Designing a minibinder against arsenate reductase

The target is a thioredoxin-coupled arsenate reductase of the LMWP family. Its site is a mostly helical surface with adjoining loops, and the binder is an 87-residue miniprotein that faces it with a set of strands. All structures and binding outcomes here are computed predictions, and none has been measured.

Target sequence: MKSSPLKILILCTGNSARSILAEALINKYGGKRFKGYSAGSHPVGKVNPVAIALLDSFGHPVDRLRSKSWDEFTSPDAPVIDAIITVCDNAAGEVCPVWPGNPVTAHWGMEDPAVFKGKFHEKLSVFEQVYRELERRIERLMDLPSVKLSPTQLKNSLEEIAK

Starting binder: MERRRLSFEVEFDGKIFDALLTIFIDDDGDLKYRMAVVDEERGGLARLDIDEDFDVDFTRIFDGFPNREKLRAFLKEYAQRLVRRLR

This is the structural model for those sequences.
Amino acid sequence: MKSSPLKILILCTGNSARSILAEALINKYGGKRFKGYSAGSHPVGKVNPVAIALLDSFGHPVDRLRSKSWDEFTSPDAPVIDAIITVCDNAAGEVCPVWPGNPVTAHWGMEDPAVFKGKFHEKLSVFEQVYRELERRIERLMDLPSVKLSPTQLKNSLEEIAK
Amino acid sequence: MERRRLSFEVEFDGKIFDALLTIFIDDDGDLKYRMAVVDEERGGLARLDIDEDFDVDFTRIFDGFPNREKLRAFLKEYAQRLVRRLR
Repeated sequence: MKSSPLKILILCTGNSARSILAEALINKYGGKRFKGYSAGSHPVGKVNPVAIALLDSFGHPVDRLRSKSWDEFTSPDAPVIDAIITVCDNAAGEVCPVWPGNPVTAHWGMEDPAVFKGKFHEKLSVFEQVYRELERRIERLMDLPSVKLSPTQLKNSLEEIAK
Repeated sequence: MERRRLSFEVEFDGKIFDALLTIFIDDDGDLKYRMAVVDEERGGLARLDIDEDFDVDFTRIFDGFPNREKLRAFLKEYAQRLVRRLR
């Protein structure tokens, strides 16, 4: 068995919707190879209830999902992150902290499902579209080779998955 | 078997909640029903699991809701009636 998993931090400004969905999906499919985390530059402080309902309906564990500051990942006690993936354009453009371990960065931009105004079943459908796009990308992440990639190889692979 | 989802509204004590019923086969091959009741205003979720014998297990209830025990009793009966109608 290999050593520790590749640790991936998903960033979005609010850490309430897109990044939460991505964290849950990485941890669903990652096994011993990948571990997902999420954080925000300006966290809302609570996870979007539509995201929780959708994830729960797919059988994801939801009890430990939190909207939290990216500052939690700059602490010496925090997990050392191997890759950072931004999922919203605001987070990609923000001045971020110096991350311990100098992780690679990649951008998987996508529309914010939380801005949609409508009935609950319509919100679920919009959130599911984002979930399915994230799932497609995360399945490709899981197809990366088991051998350790160089930082340049990892960055290029993550950028290619976004296309 | 694919997961099947039904969404609807539930009214209790003058307040309307959005709800999602998920119907699935668990890892043991048993038919299960899971009802999630959402309060977007407070950001809470109540969750009920209903088995083939209509036994209800609450795994989560809203914090801070003034009549939580009455809400719990109402949701239990509502979920049992709904599941029986779908069977």

The site spans target residues from Lys46 to Phe58 and from Lys119 to Leu124. Every swap is made in the binder, on the running best, and is carried forward only where stated.

The first trial puts leucine in place of Phe62, and predicted binding is essentially unchanged. Neither side chain, on strand 5, makes lasting contact with the target.

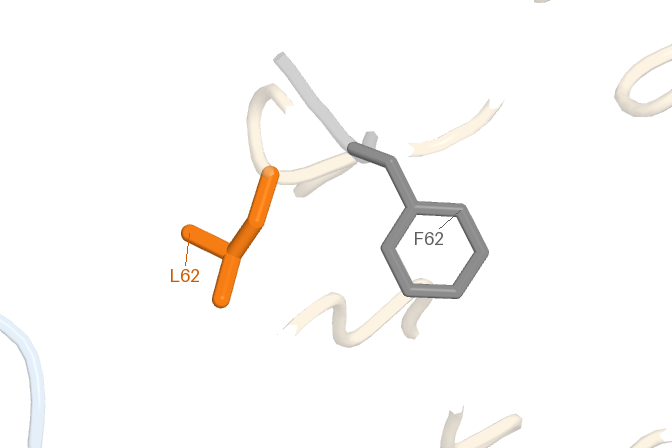
Leucine in place of Phe62, with the old side chain gray and the new orange; target residues, blue elsewhere, are too distant to appear. The close-ups each come from a single predicted structure, whose polar contacts are dashed; the text follows the consensus of the predictions, so the two can differ.

With asparagine in place of Ser7, on strand 1, the modelled interface deteriorates. Serine only grazes target Phe120 and His121, whereas asparagine rests against His121. Binder Leu45, however, loses target Ala53, which may outweigh the local gain.

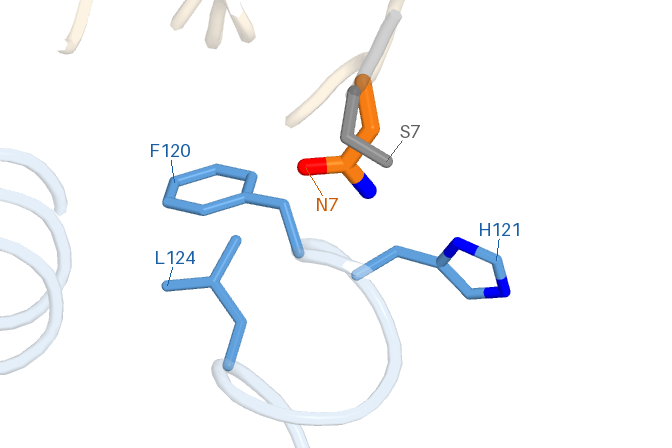
Asparagine in place of Ser7, beside target Phe120, His121 and Leu124.

Tyrosine in place of Leu20 and phenylalanine in place of Arg34 are together predicted to weaken binding. On strand 2, tyrosine hydrogen-bonds to target Ala53 and Asp56 but gives up Leu124. On strand 3, uncharged phenylalanine cannot keep arginine's salt bridge to target Asp56. Either loss could be responsible.

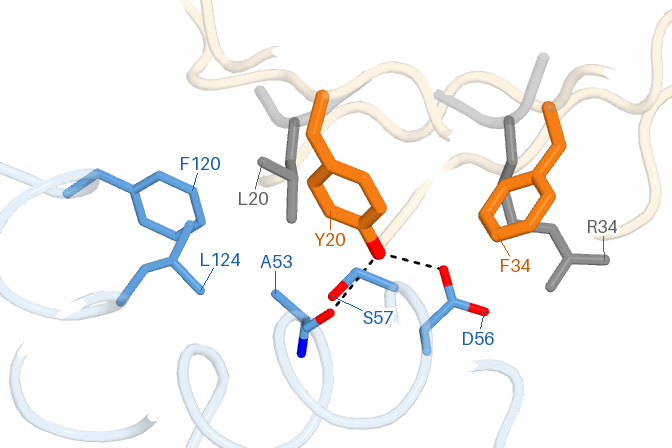
Tyrosine in place of Leu20 and phenylalanine in place of Arg34, near target Ala53, Asp56 and Leu124.

Tryptophan in place of Val38, on strand 3, makes the modelled interface deteriorate. The ring keeps target Phe120 and adds Ala53, but binder Glu40 loses its salt bridge to target Lys123, and binder Leu45 loses its packing. The bulk probably displaces its neighbours.

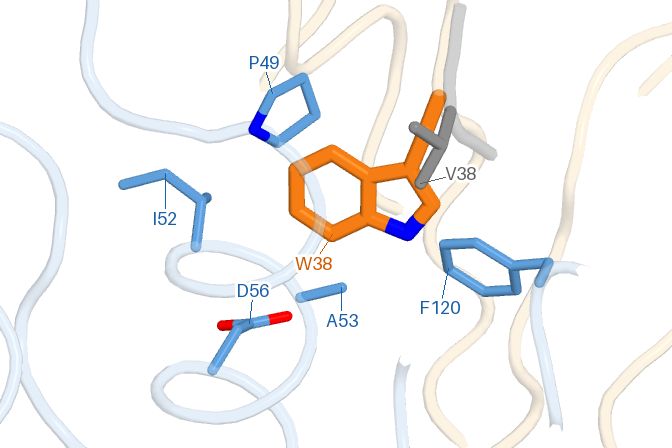
Tryptophan in place of Val38, near target Pro49, Ala53 and Phe120.

Serine in place of Arg5, with isoleucine in place of Leu20, is predicted to weaken binding. The short serine on strand 1 forfeits a salt bridge to target Glu128. Isoleucine merely brushes target Ser57 and Leu124, where leucine sits against Ala53 and Leu124.

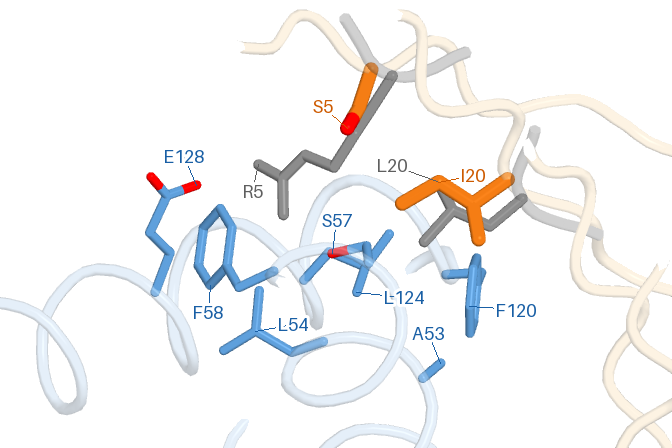
Serine in place of Arg5 and isoleucine in place of Leu20, near target Ser57, Leu124 and Glu128.

With valine in place of Leu45, on strand 4, the modelled interface improves. Contact shifts from target Ile52 and Ala53 to Pro49 and Ile52. Binder Ser7 and Val38 gain target Phe120 and Pro49 respectively, and a backbone hydrogen bond joins binder Arg42 to target Lys46. The shorter side chain may let the strands settle closer. This becomes the running best.

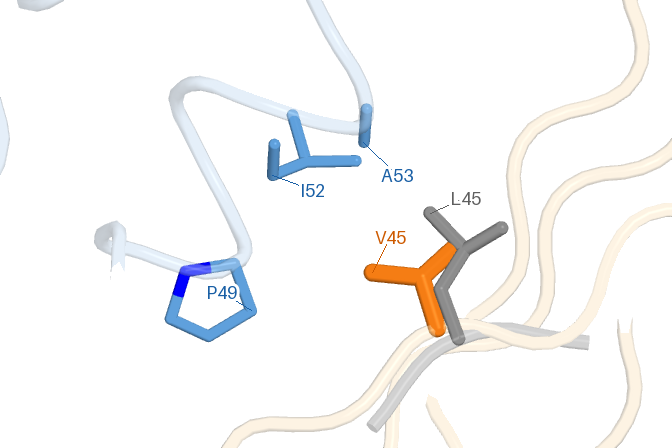
Valine in place of Leu45, beside target Pro49, Ile52 and Ala53.

Valine in place of Ala19, on strand 2, leaves predicted binding about level. Both residues only skim target Phe120, and alanine stays.

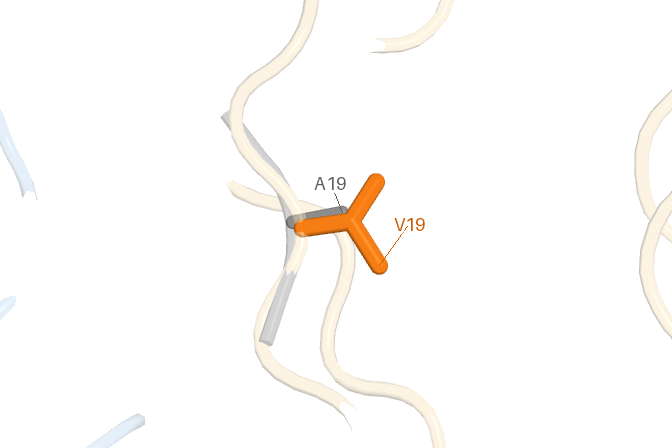
Valine in place of Ala19, with no target residue near enough to draw.

Leucine in place of Arg5 and histidine in place of Thr22 are predicted to weaken binding greatly. Leucine meets target Phe58 and Leu124, and histidine, on strand 2, adds a hydrogen bond to the target's Ser57 backbone. But the salt bridges from binder Arg5 and Arg34 to target Glu128 and Asp56 vanish, and the new contacts apparently cannot compensate.

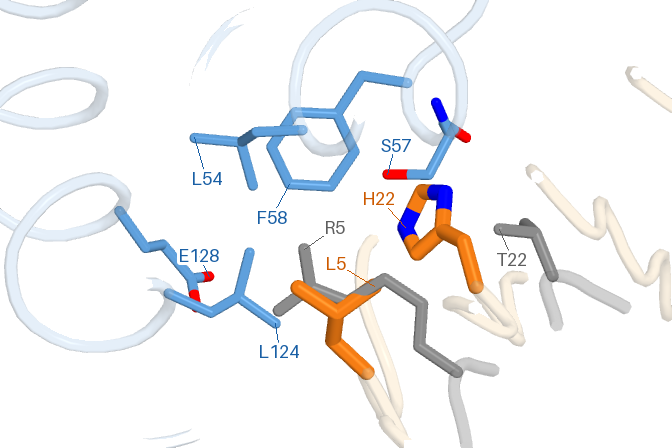
Leucine in place of Arg5 and histidine in place of Thr22, near target Ser57, Phe58 and Glu128.

Glycine in place of Asp18, on strand 2, is predicted to strengthen binding greatly. Aspartate lies against target Phe120, which glycine hardly reaches, while binder Arg5 and Leu20 gain target Phe58 and Ser57 respectively. Removing a charge from beside a nonpolar ring may help, though the contacts do not explain so large an effect. Glycine joins the running best.

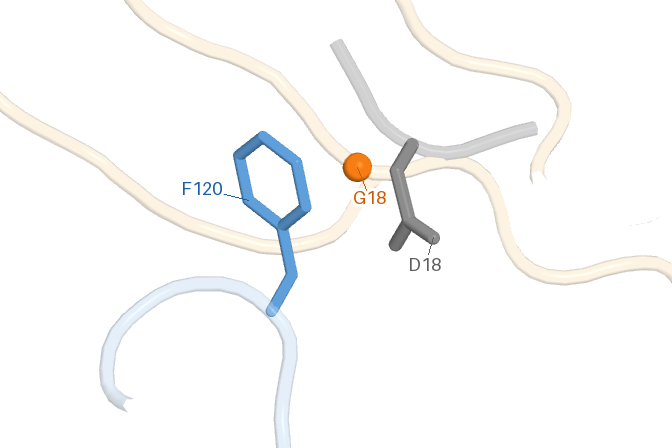
Glycine in place of Asp18, beside target Phe120.

With proline in place of Leu20 and serine in place of Glu40, the modelled interface deteriorates sharply. Proline trades target Ser57 and Leu124 for Phe120 and, lacking a backbone NH, may distort its strand. Serine, in a loop, reduces the salt bridge with target Lys123 to a hydrogen bond.

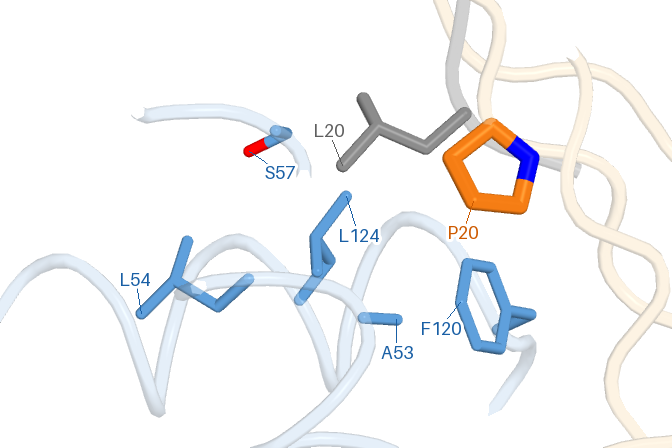
Proline in place of Leu20, near target Ser57, Phe120 and Leu124.

With tyrosine in place of Ala36 and leucine in place of Phe62, the modelled interface improves. Alanine, on strand 3, touches only target Ala53. Tyrosine also covers Asp56 and Ser57 and hydrogen-bonds to both, as suits a ring with a polar tip. Binder position 62, by now at the interface, exchanges target Val47 for Pro49 while keeping Lys46 and Ile52. Binder Arg5 loses its salt bridge. Leucine alone made no difference earlier, but it had no lasting contact then, so the credit cannot be assigned. Both swaps are carried forward.

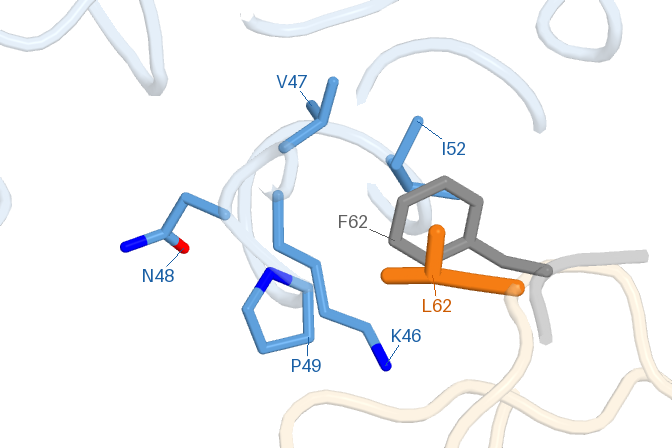
Leucine in place of Phe62, near target Lys46, Val47, Pro49 and Ile52.

Tyrosine in place of Glu40 is predicted to weaken binding severely. The loop residue leaves target Val50 and its salt bridge with Lys123 to lie on Phe120, suggesting that charge pairing is worth more here than aromatic contact.

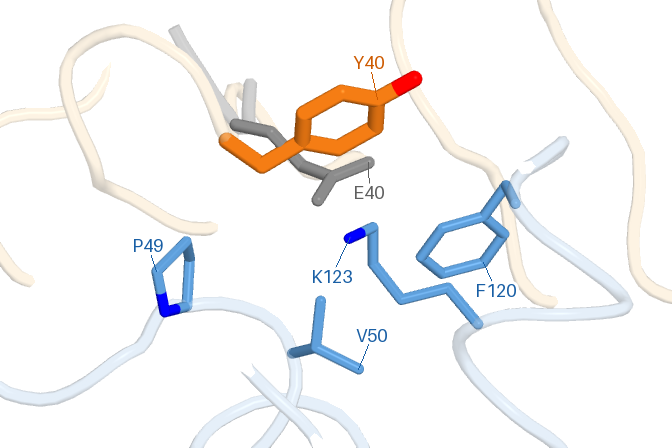
Tyrosine in place of Glu40, near target Val50, Phe120 and Lys123.

Arginine in place of Glu2 and lysine in place of Glu9, both on strand 1, make the modelled interface deteriorate greatly. Glu2 scarcely meets the target, but Glu9 lies against target Phe120 and hydrogen-bonds to its backbone. Neither replacement holds a contact, and binder Tyr36 loses its bonds to the target backbone. Losing Glu9 seems the likelier cause, though the trial does not separate the two.

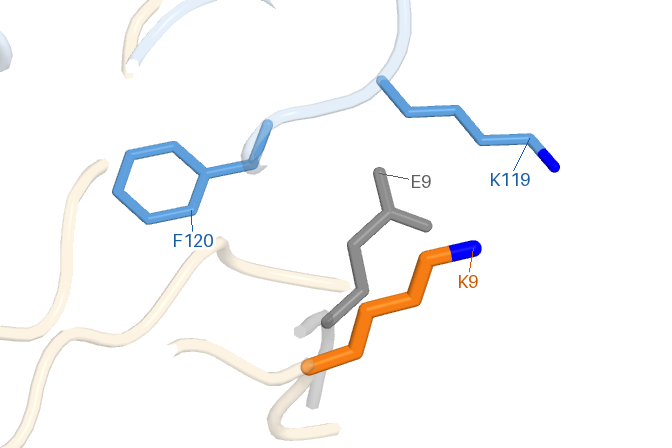
Lysine in place of Glu9, near target Lys119 and Phe120.

Methionine in place of Leu20, with tryptophan in place of Val38, is predicted to weaken binding drastically. The original pair covers target Leu124, Pro49 and Phe120. The altered binder cannot be placed reliably, so there are no new contacts to interpret.

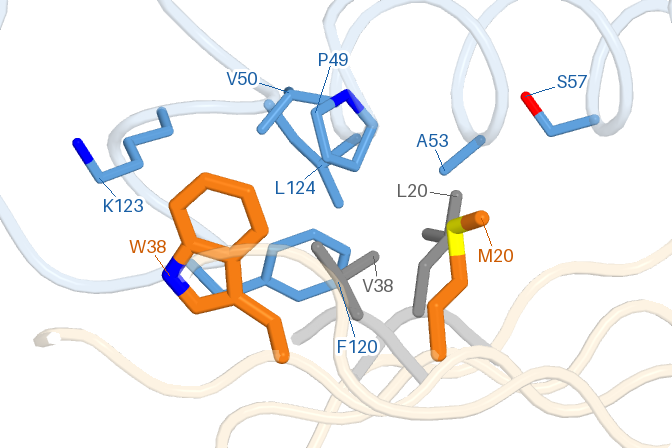
Methionine in place of Leu20 and tryptophan in place of Val38, with target Pro49, Phe120 and Leu124.

With methionine in place of Glu40, the modelled interface deteriorates steeply. Like tyrosine, methionine abandons target Val50 and Lys123 for Phe120, and binder Ile61 loses target Ile52. A flexible chain fares as poorly as a ring, which again points to the missing negative charge.

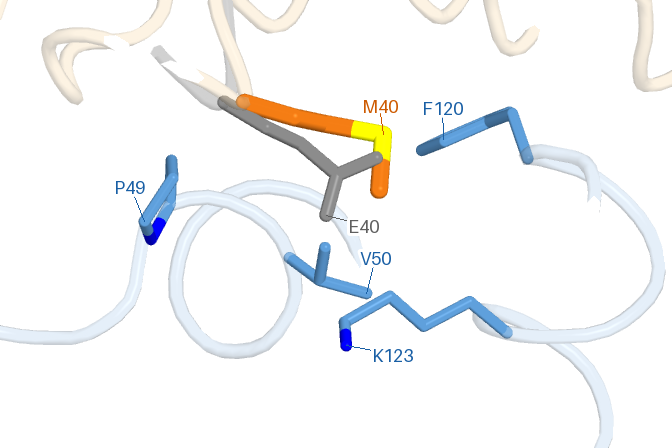
Methionine in place of Glu40, near target Val50, Phe120 and Lys123.

The best design overall carries Gly18, Tyr36, Val45 and Leu62. Its interface is confidently modelled and is predicted to be far better than the starting one.

Final binder: MERRRLSFEVEFDGKIFGALLTIFIDDDGDLKYRMYVVDEERGGVARLDIDEDFDVDFTRILDGFPNREKLRAFLKEYAQRLVRRLR

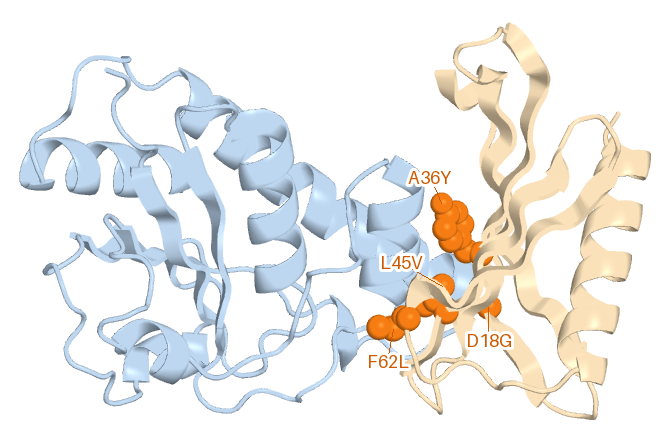
The final complex, with the target pale blue, the binder pale orange and the changed side chains as orange spheres.

The predictions favor modestly sized nonpolar binder residues: Val45 and Leu62 against target Pro49 and Ile52, Val38 against target Pro49 and Phe120, and Leu20 against target Leu124. Beside target Phe120, they prefer glycine to aspartate at binder position 18, with Ser7 and Glu9 retained. They also favor an acidic residue at binder position 40, facing target Lys123, and probably tyrosine at 36, facing target Asp56 and Ser57. They disfavor tryptophan at 38, asparagine at 7 and uncharged residues at 40. On the less direct evidence of paired swaps, they also argue against replacing the binder's Arg5 or Leu20, or reversing the acidic charges of strand 1.